Scientist: How does the starting antibody Fv sit on this PH domain-containing protein from Eubacteriales?

Target: MTKRERDNWIVNIENTAAVIESQLGAAVVEAVFRRYGAHGTGDLRSSDLPDIFSELYAIEADLN

Starting design: VH: EVQLQQSGPELVKPGASVKMSCKASGYTFDYGFVNWVKQSHGKSLEWIGRINPNNGNVFYNQKFKGKATLTVDKSSRTAHMELRSLTSADSALYFCVRHLKKGGVSRRYWGQGTTVTVSS VL: DILLTQSPAILSVSPGERVSFSCRASQSVSKLLHWYQQRTNGSPRLVIKYASLLNSGIPSRFSGSGSGTDFTLSINSVESEDIADYYCQQSYDLPSTFGGGTKLEIK

A model of the two together, with the target as the first chain:
């Protein structure tokens, strides 16, 4: 994964997580990150980025 | 119209394998996991696992490791579940479940279910 | 695995009555608790998502409440079309789990 590809995944993850956090609270987002051994986007493995995005996408989709 | 269509009922003998399909159509966006759920004769629902259709990564419920295999054919927009070494305990209704987006609207969709009957 | 315990197993009420369904989790699931309706020969239908959010197309007589371990689905005036089995599901931890269900009957 290139640096540009990783940065794009991170932006999308952060934007999606922010929407979820504002509506459901930080605990929901923290639970998702914890499944990947992470506390934030900075300690996510590049190989996990598509899967964590798919999780966050599903939650955001349910909100609106 | 978004649809999540599953393959038809299966009548099989013990020890055989079965492979069922789940095809999504009518959607414009595909980032959601495909989840699989077992329902035994009107009993409680059991989550089998999920597959990411974009990379093929699977998470299995430990109860179903070695029993179920999840795959995706992205070109045909079809997810598959194979159940191996069938016993009467595997007789059940099997659902696929996923979020699908069309026109900016996303919803949680359930297939109609695939019935598997294992008989001697 | 997070165990979800639904009670009672069967609710039997008259049309127009208020009914409540209970779901208790063995550990906190935050708000990641969803309620499904399943009519005879049907697929599960999402009714309430994230403890209290009404799913699109679901009548306003349905509501949900709770956070953490104790959750309630309510129908404020039961109608005959509400005859079904009702299940809770948590999506907080993997594997995702479902409750054993509560059957709603109309007297």
């Amino acid at each position: 994964m290139t640096k540009r590809e990783r940065d794009n995944w991170i932006v999308n993850i952060e934007n999606t997580a922010a929407v979820i956090e504002s509506q459901l609270g930080a605990a929901v987002v923290e639970a998702v990150f914890r499944r990947y051994g992470a506390h934030g986007t900075g300690d996510l493995r590049s190989s996990d980025l598509p899967d964590i995005f798919s999780e966050l996408y599903a939650i955001e989709a349910d909100l609106n | 119209e978004v649809q999540l269509q599953q393959s038809g009922p299966e009548l099989v003998k013990p020890g055989a394998s079965v492979k069922m399909s789940c095809k999504a159509s009518g959607y414009t966006f595909d980032y959601g996991f495909v989840n699989w759920v077992k329902q035994s004769h009107g009993k409680s629902l059991e989550w089998i696992g999920r597959i990411n259709p974009n990379n093929g990564n699977v998470f299995y419920n430990q109860k179903f490791k070695g029993k179920a295999t999840l795959t995706v054919d992205k070109s045909s927009r079809t997810a598959h579940m194979e159940l191996r070494s069938l016993t009467s305990a595997d007789s059940a209704l099997y659902f696929c479940v996923r979020h699908l987006k069309k026109g900016g609207v996303s919803r949680r969709y359930w297939g109609q279910g695939t019935t598997v009957t294992v008989s001697s | 695995d997070i165990l979800l315990t639904q009670s009672p197993a069967i609710l039997s009420v008259s049309p127009g009555e208020r009914v409540s369904f209970s779901c208790r989790a063995s550990q906190s699931v935050s708000k990641l608790l969803h309620w499904y309706q399943q009519r005879t020969n049907g697929s599960p239908r999402l009714v309430i998502k994230y403890a209290s959010l009404l799913n699109s197309g679901i009548p306003s007589r349905f509501s949900g409440s709770g956070s953490g371990t104790d959750f309630t689905l309510s129908i404020n005036s039961v109608e005959s079309e509400d005859i079904a089995d009702y299940y809770c599901q948590q999506s907080y931890d993997l594997p995702s789990t479902f409750g054993g269900g509560t059957k709603l009957e109309i007297k």

Colleague: It lies across the target's helices. Numbering is sequential along each chain; binder residues carry HC or LC (heavy or light chain), and the rest are the target's. HC F29, Y31 and F33 cover the stretch from D51 to Y57, while HC N52, N55 and N57 hydrogen-bond to D51. HC R50 pairs with E55. HC H99, HC R108, LC K49 and LC Y50 surround D62, and LC S91, Y92 and L94 meet R35. The structures are modeled, and every verdict on binding is a prediction from the modeled interface, not a measurement.

Scientist: Taking that as the template, what about F to L at HC position 33 and K to Q at LC position 49?

Colleague: The step is predicted to impair binding. LC Q49 keeps the lysine's contacts with D62, though without its charge. HC L33 loses the ring's contact with D51, and nearby hydrogen bonds to S54 disappear. Either change could be responsible.

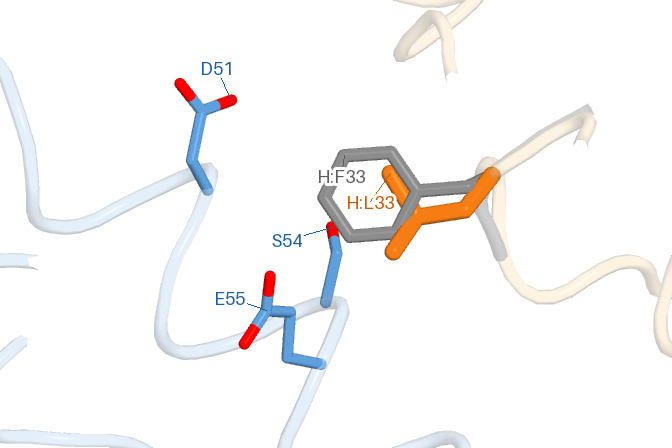
F to L at HC position 33 beside D51, S54 and E55, with old side chains gray, new ones orange and target residues blue. The close-ups each come from a single predicted structure, whose polar contacts are dashed; the text follows the consensus of the predictions, so the two can differ.

Scientist: And Y to A at HC position 31, S to R at HC position 106 and Y to E at LC position 92?

Colleague: Predicted affinity falls sharply. HC R106 reaches Y57 and LC E92 forms a salt bridge with R34, but the tyrosines' contacts with F53, Y57 and A31 vanish. The new polar contacts apparently cannot compensate.

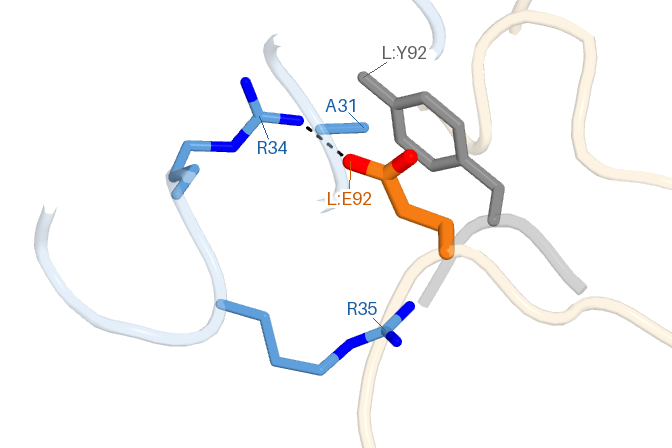
Y to E at LC position 92, near A31, R34 and R35.

Scientist: What about Y to R at HC position 31 with S to K at HC position 106?

Colleague: That design is predicted to bind more weakly. HC K106 gains Y57 and a salt bridge with E60, but HC R31 holds only a backbone hydrogen bond to S54. Losing the ring against F53 and Y57 may be the cost.

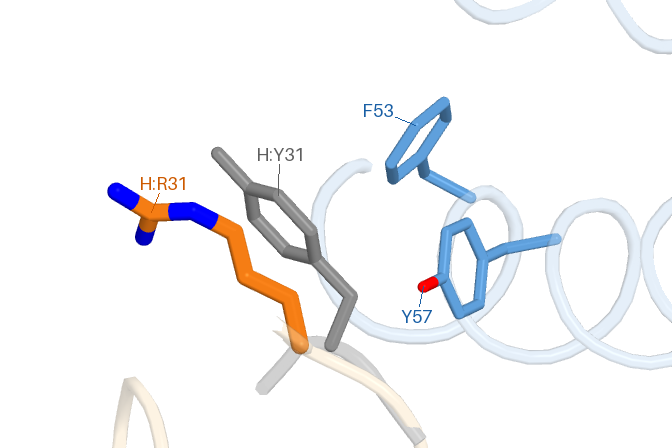
Y to R at HC position 31, near F53 and Y57.

Scientist: Suppose we change F to Y at HC position 33, S to E at LC position 91 and Y to W at LC position 92?

Colleague: The combination is predicted to be deleterious. HC Y33 hydrogen-bonds to the D51 backbone and LC W92 spreads over A27, V28 and A31, but these LC positions lose their hydrogen bonds to R34 and R35. LC E91 also sits near D62, probably repelling it.

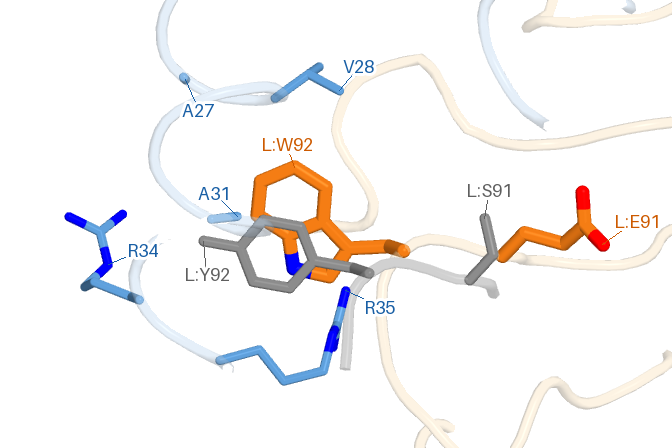
Y to W at LC position 92 and S to E at LC position 91, with A27, V28, A31, R34 and R35.

Scientist: And F to Y at HC position 33, with L to R at LC position 53 and L to F at LC position 94?

Colleague: It is less likely to bind, by the model. HC Y33 adds hydrogen bonds to Y36 and the D51 backbone, LC R53 adds one to Q23, and LC F94 stays against R35. However, HC Y31 leaves F53 and HC N52 releases S54, so the gains may come at their neighbors' expense.

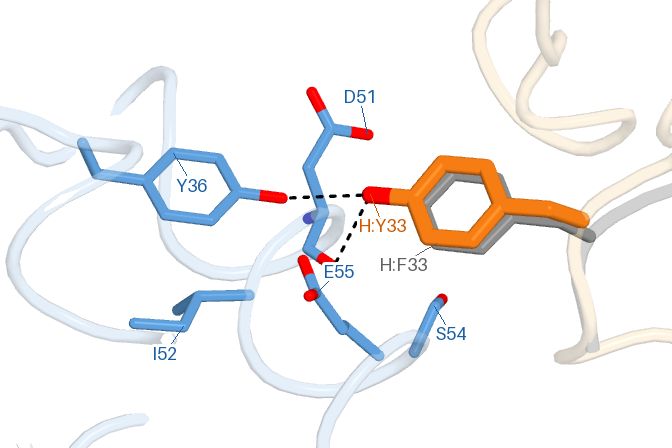
F to Y at HC position 33, among Y36, D51, S54 and E55.

Scientist: How about S to N at HC position 106 and S to G at LC position 30?

Colleague: Predicted affinity drops. HC N106 meets A61 as serine does, and LC G30 gives up only a glancing touch on A27 and V28. The contacts explain little here.

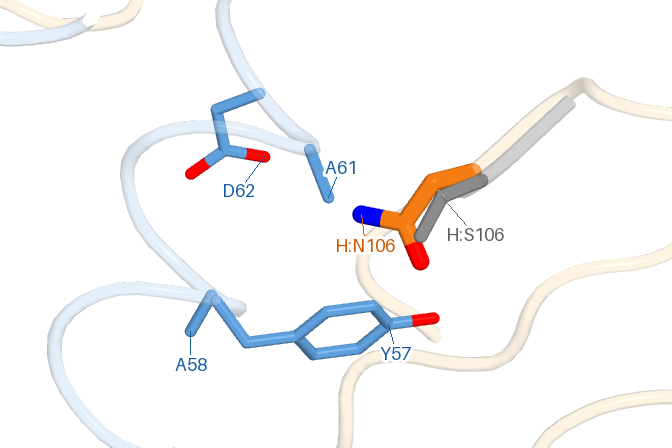
S to N at HC position 106, near Y57, A58, A61 and D62.

Scientist: What follows from Y to G at HC position 31 and F to I at HC position 33?

Colleague: They are predicted to impair binding. The rings span D51, F53, S54, E55 and Y57, whereas their replacements reach only S54, suggesting that this surface needs broader coverage.

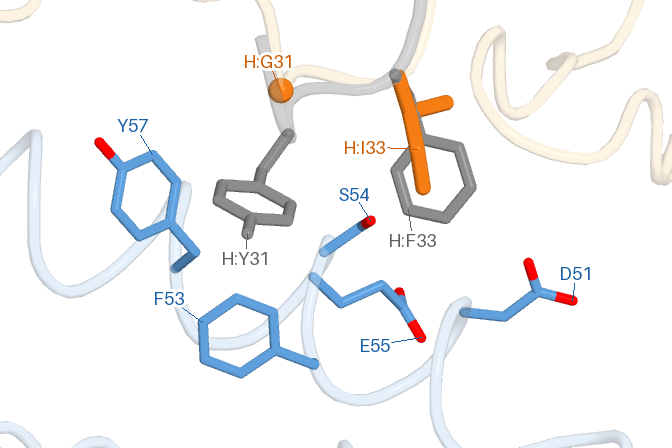
F to I at HC position 33 and Y to G at HC position 31, with D51, F53, S54, E55 and Y57.

Scientist: And F to Y at HC position 29, F to M at HC position 33 and S to K at LC position 30?

Colleague: The step is predicted to be neutral, so the template stays. HC Y29 leaves Y57, while LC K30 settles against A27. Flexible HC M33 loses E55 but still lies along D51 and S54, so a ring may be dispensable there.

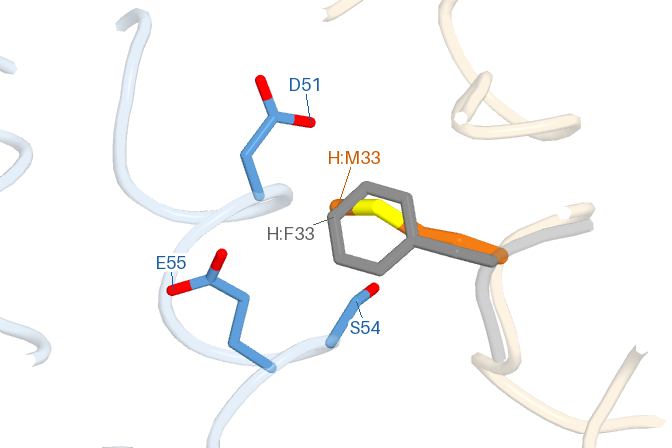
F to M at HC position 33, beside D51, S54 and E55.

Scientist: What about N to H at HC position 57 and H to R at HC position 99?

Colleague: This design is predicted to bind much more tightly and becomes the template. HC H57 keeps the hydrogen bond to D51 and also rests against it. HC R99 turns a hydrogen bond with D62 into a salt bridge and lies along Y57, A58 and A61. A long, positive side chain plausibly suits this helix and its acid, though the changes share the credit.

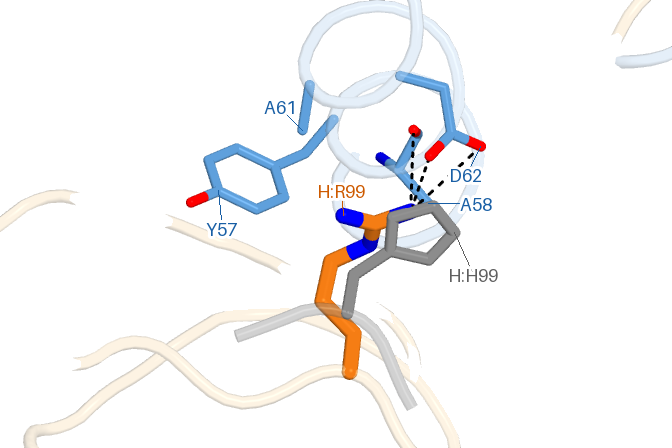
H to R at HC position 99, with Y57, A58, A61 and D62.

Scientist: From there, G to R at HC position 32 and S to I at LC position 91?

Colleague: Predicted affinity falls steeply. LC I91 makes a backbone hydrogen bond to R35. HC R32 reaches Y57, which the glycine does not, but HC D30 loses Y57 and HC Y31 loses F53. The bulk may disturb the loop.

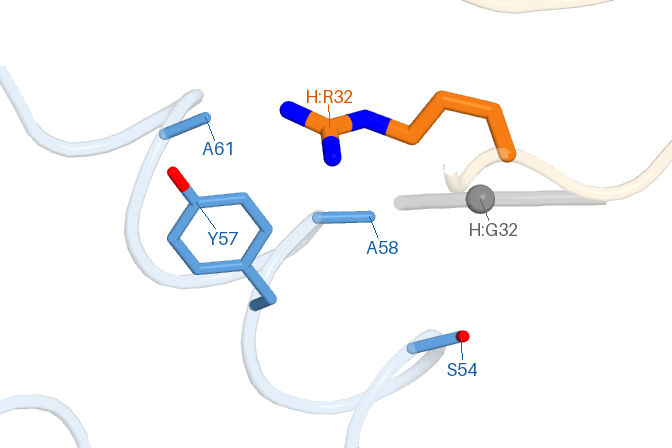
G to R at HC position 32, near S54, Y57, A58 and A61.

Scientist: And Y to M at HC position 31 with F to K at HC position 33?

Colleague: The pair is predicted to be deleterious. HC M31 keeps Y57 and gains A58 but abandons W9 and F53. HC K33 hydrogen-bonds to S54 and the D51 backbone while losing E55. The rings probably fit better.

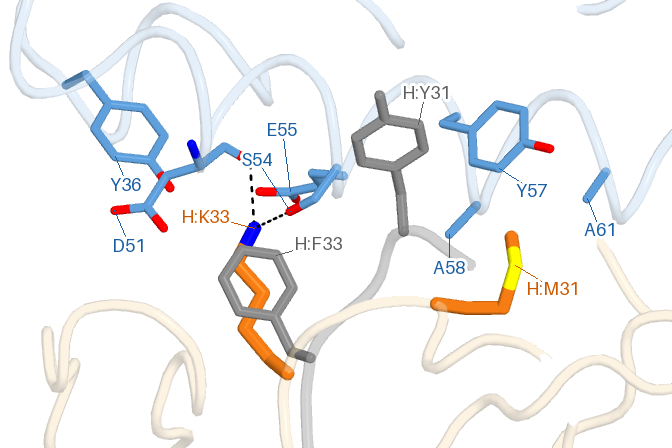
F to K at HC position 33 and Y to M at HC position 31, with D51, S54, E55, Y57 and A58.

Scientist: What about Y to H at HC position 31 and S to H at HC position 106?

Colleague: The design is predicted to bind more weakly. The smaller HC H31 retains only Y57. HC H106 presses against Y57 and A61, while HC D30 and R99 lose Y57, perhaps through crowding.

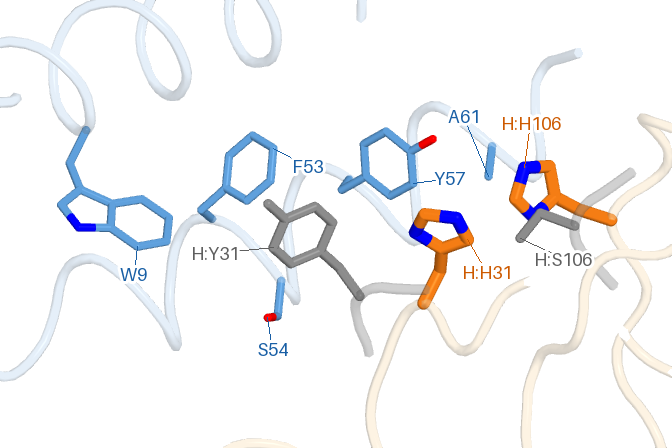
Y to H at HC position 31 and S to H at HC position 106, with W9, F53, Y57 and A61.

Scientist: And F to L at HC position 29, S to V at HC position 106 and K to L at LC position 31?

Colleague: These are predicted to improve binding, and all join the template. HC position 29 has no lasting contact before or after. HC V106 firms up serine's faint touch on A61, and LC L31 replaces lysine against L24. Matching nonpolar surfaces likely helps, even though HC Y31 exchanges F53 for A61.

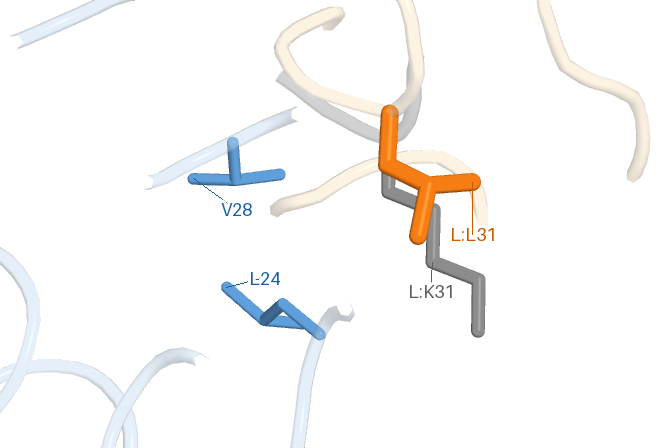
K to L at LC position 31, beside L24 and V28.

Scientist: What about N to S at both HC positions 52 and 55?

Colleague: Binding is less likely, by the model. Both serines still hydrogen-bond to D51, but HC S52 misses S54, HC F33 slips off S54 and HC R50 releases Y36. Asparagine's extra reach may support this network.

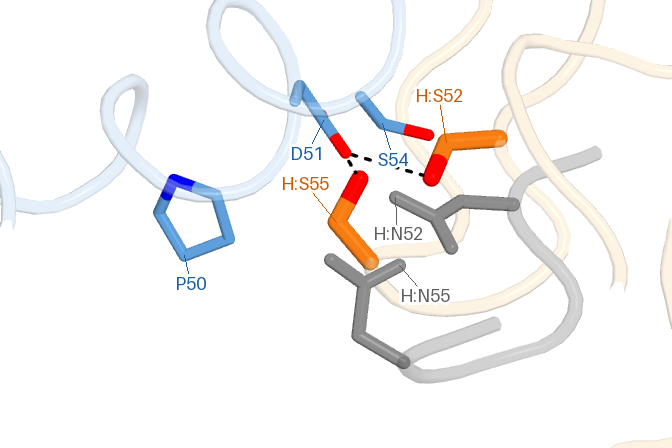
N to S at HC positions 52 and 55, near P50, D51 and S54.

Scientist: And G to S at HC position 32 with Y to D at LC position 92?

Colleague: Predicted affinity is essentially unchanged, and neither is kept. HC S32 makes no stable contact. LC D92 loses the ring's contact with A31 but forms a salt bridge with R34 and keeps the backbone bond to R35, possibly an even trade.

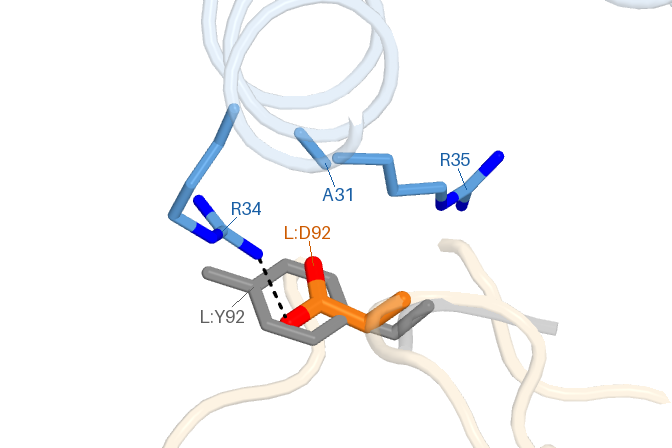
Y to D at LC position 92, with A31, R34 and R35.

Scientist: How about R to K at HC position 99 and L to I at LC position 94?

Colleague: They are predicted to be neutral, leaving the template as it is. HC K99 preserves the A58 contact and D62 salt bridge, and LC I94 still meets R35. Either positive side chain seems to serve D62.

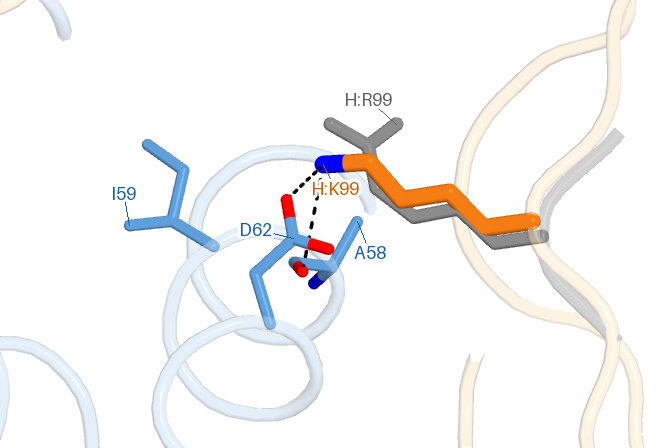
R to K at HC position 99, near A58, I59 and D62.

Scientist: And D to P at HC position 30 with R to K at HC position 50?

Colleague: Predicted affinity rises, and both enter the template. HC K50 drops the hydrogen bond to Y36 but keeps the E55 salt bridge, still near the like-charged R35. HC F59 now rests against Y36 and D51. HC P30, like the aspartate, has no lasting contact; it might stiffen the loop or help by removing a negative charge.

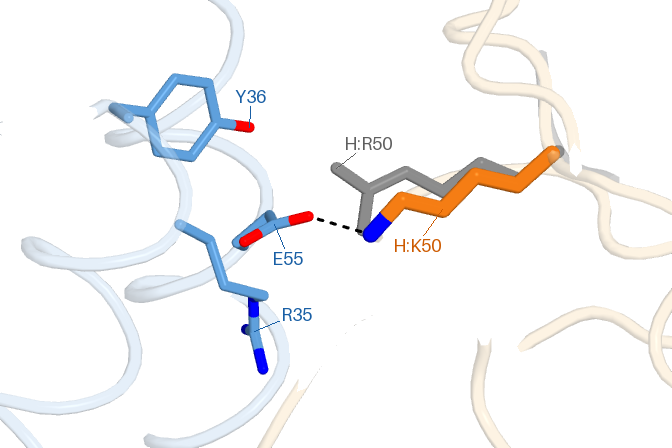
R to K at HC position 50, with R35, Y36 and E55.

Scientist: What about V to I at HC position 106 and L to Q at LC position 32?

Colleague: The step is predicted to impair binding. HC I106 still meets A61 and LC Q32 still meets V28, but LC Y50 loses L63. A polar amide may suit V28 less well than leucine does.

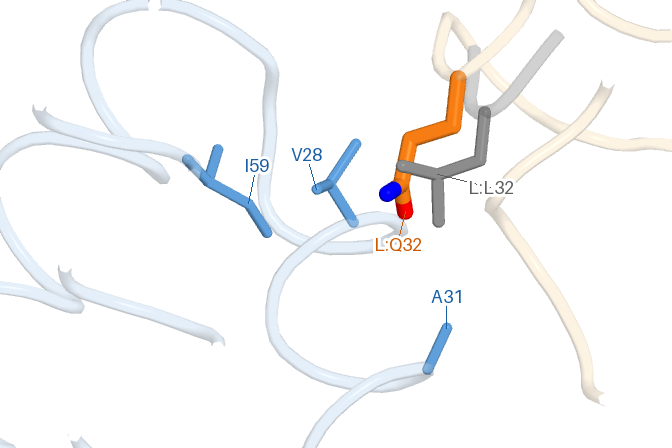
L to Q at LC position 32, near V28, A31 and I59.

Scientist: Which design comes out best overall?

Colleague: The template carrying HC L29, P30, K50, H57, R99 and V106, plus LC L31. It is predicted to bind far more tightly than the start, with a confidently modeled interface.

Sequence: VH: EVQLQQSGPELVKPGASVKMSCKASGYTLPYGFVNWVKQSHGKSLEWIGKINPNNGHVFYNQKFKGKATLTVDKSSRTAHMELRSLTSADSALYFCVRRLKKGGVVRRYWGQGTTVTVSS VL: DILLTQSPAILSVSPGERVSFSCRASQSVSLLLHWYQQRTNGSPRLVIKYASLLNSGIPSRFSGSGSGTDFTLSINSVESEDIADYYCQQSYDLPSTFGGGTKLEIK

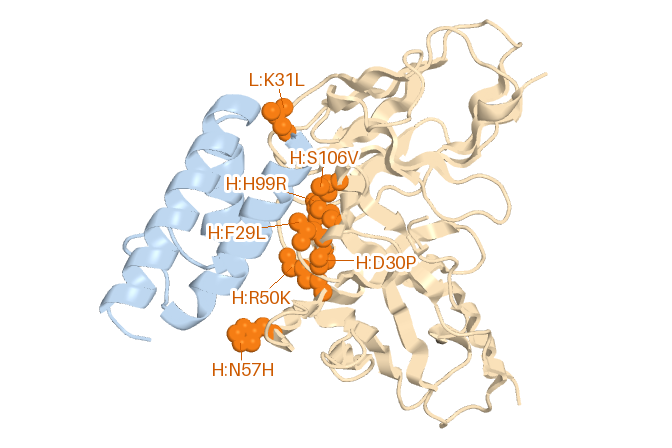
The whole complex, with the target pale blue, the binder pale orange and side chains differing from the start as orange spheres.

Scientist: So what does this target want from a binder?

Colleague: The predictions favor positive side chains facing its acids: HC K50 at E55, and R or K at HC position 99 alongside HC R108 at D62, backed by LC K49 and Y50. Around D51 they favor hydrogen bonding from HC N52, N55 and H57.

Nonpolar coverage complements this: HC Y31 on Y57, HC F33 along D51, S54 and E55, compact HC V106 on A61, and LC L31 and L32 on L24 and V28. LC S91, Y92 and L94 hold the R34 and R35 edge. Methionine at HC position 33 and aspartate at LC position 92 appear tolerable.

The predictions discourage replacing HC Y31, shortening the asparagines at D51, adding bulk at HC position 32 or LC position 91, and putting polar side chains against V28. Because changes come in groups, each single-position preference remains an inference.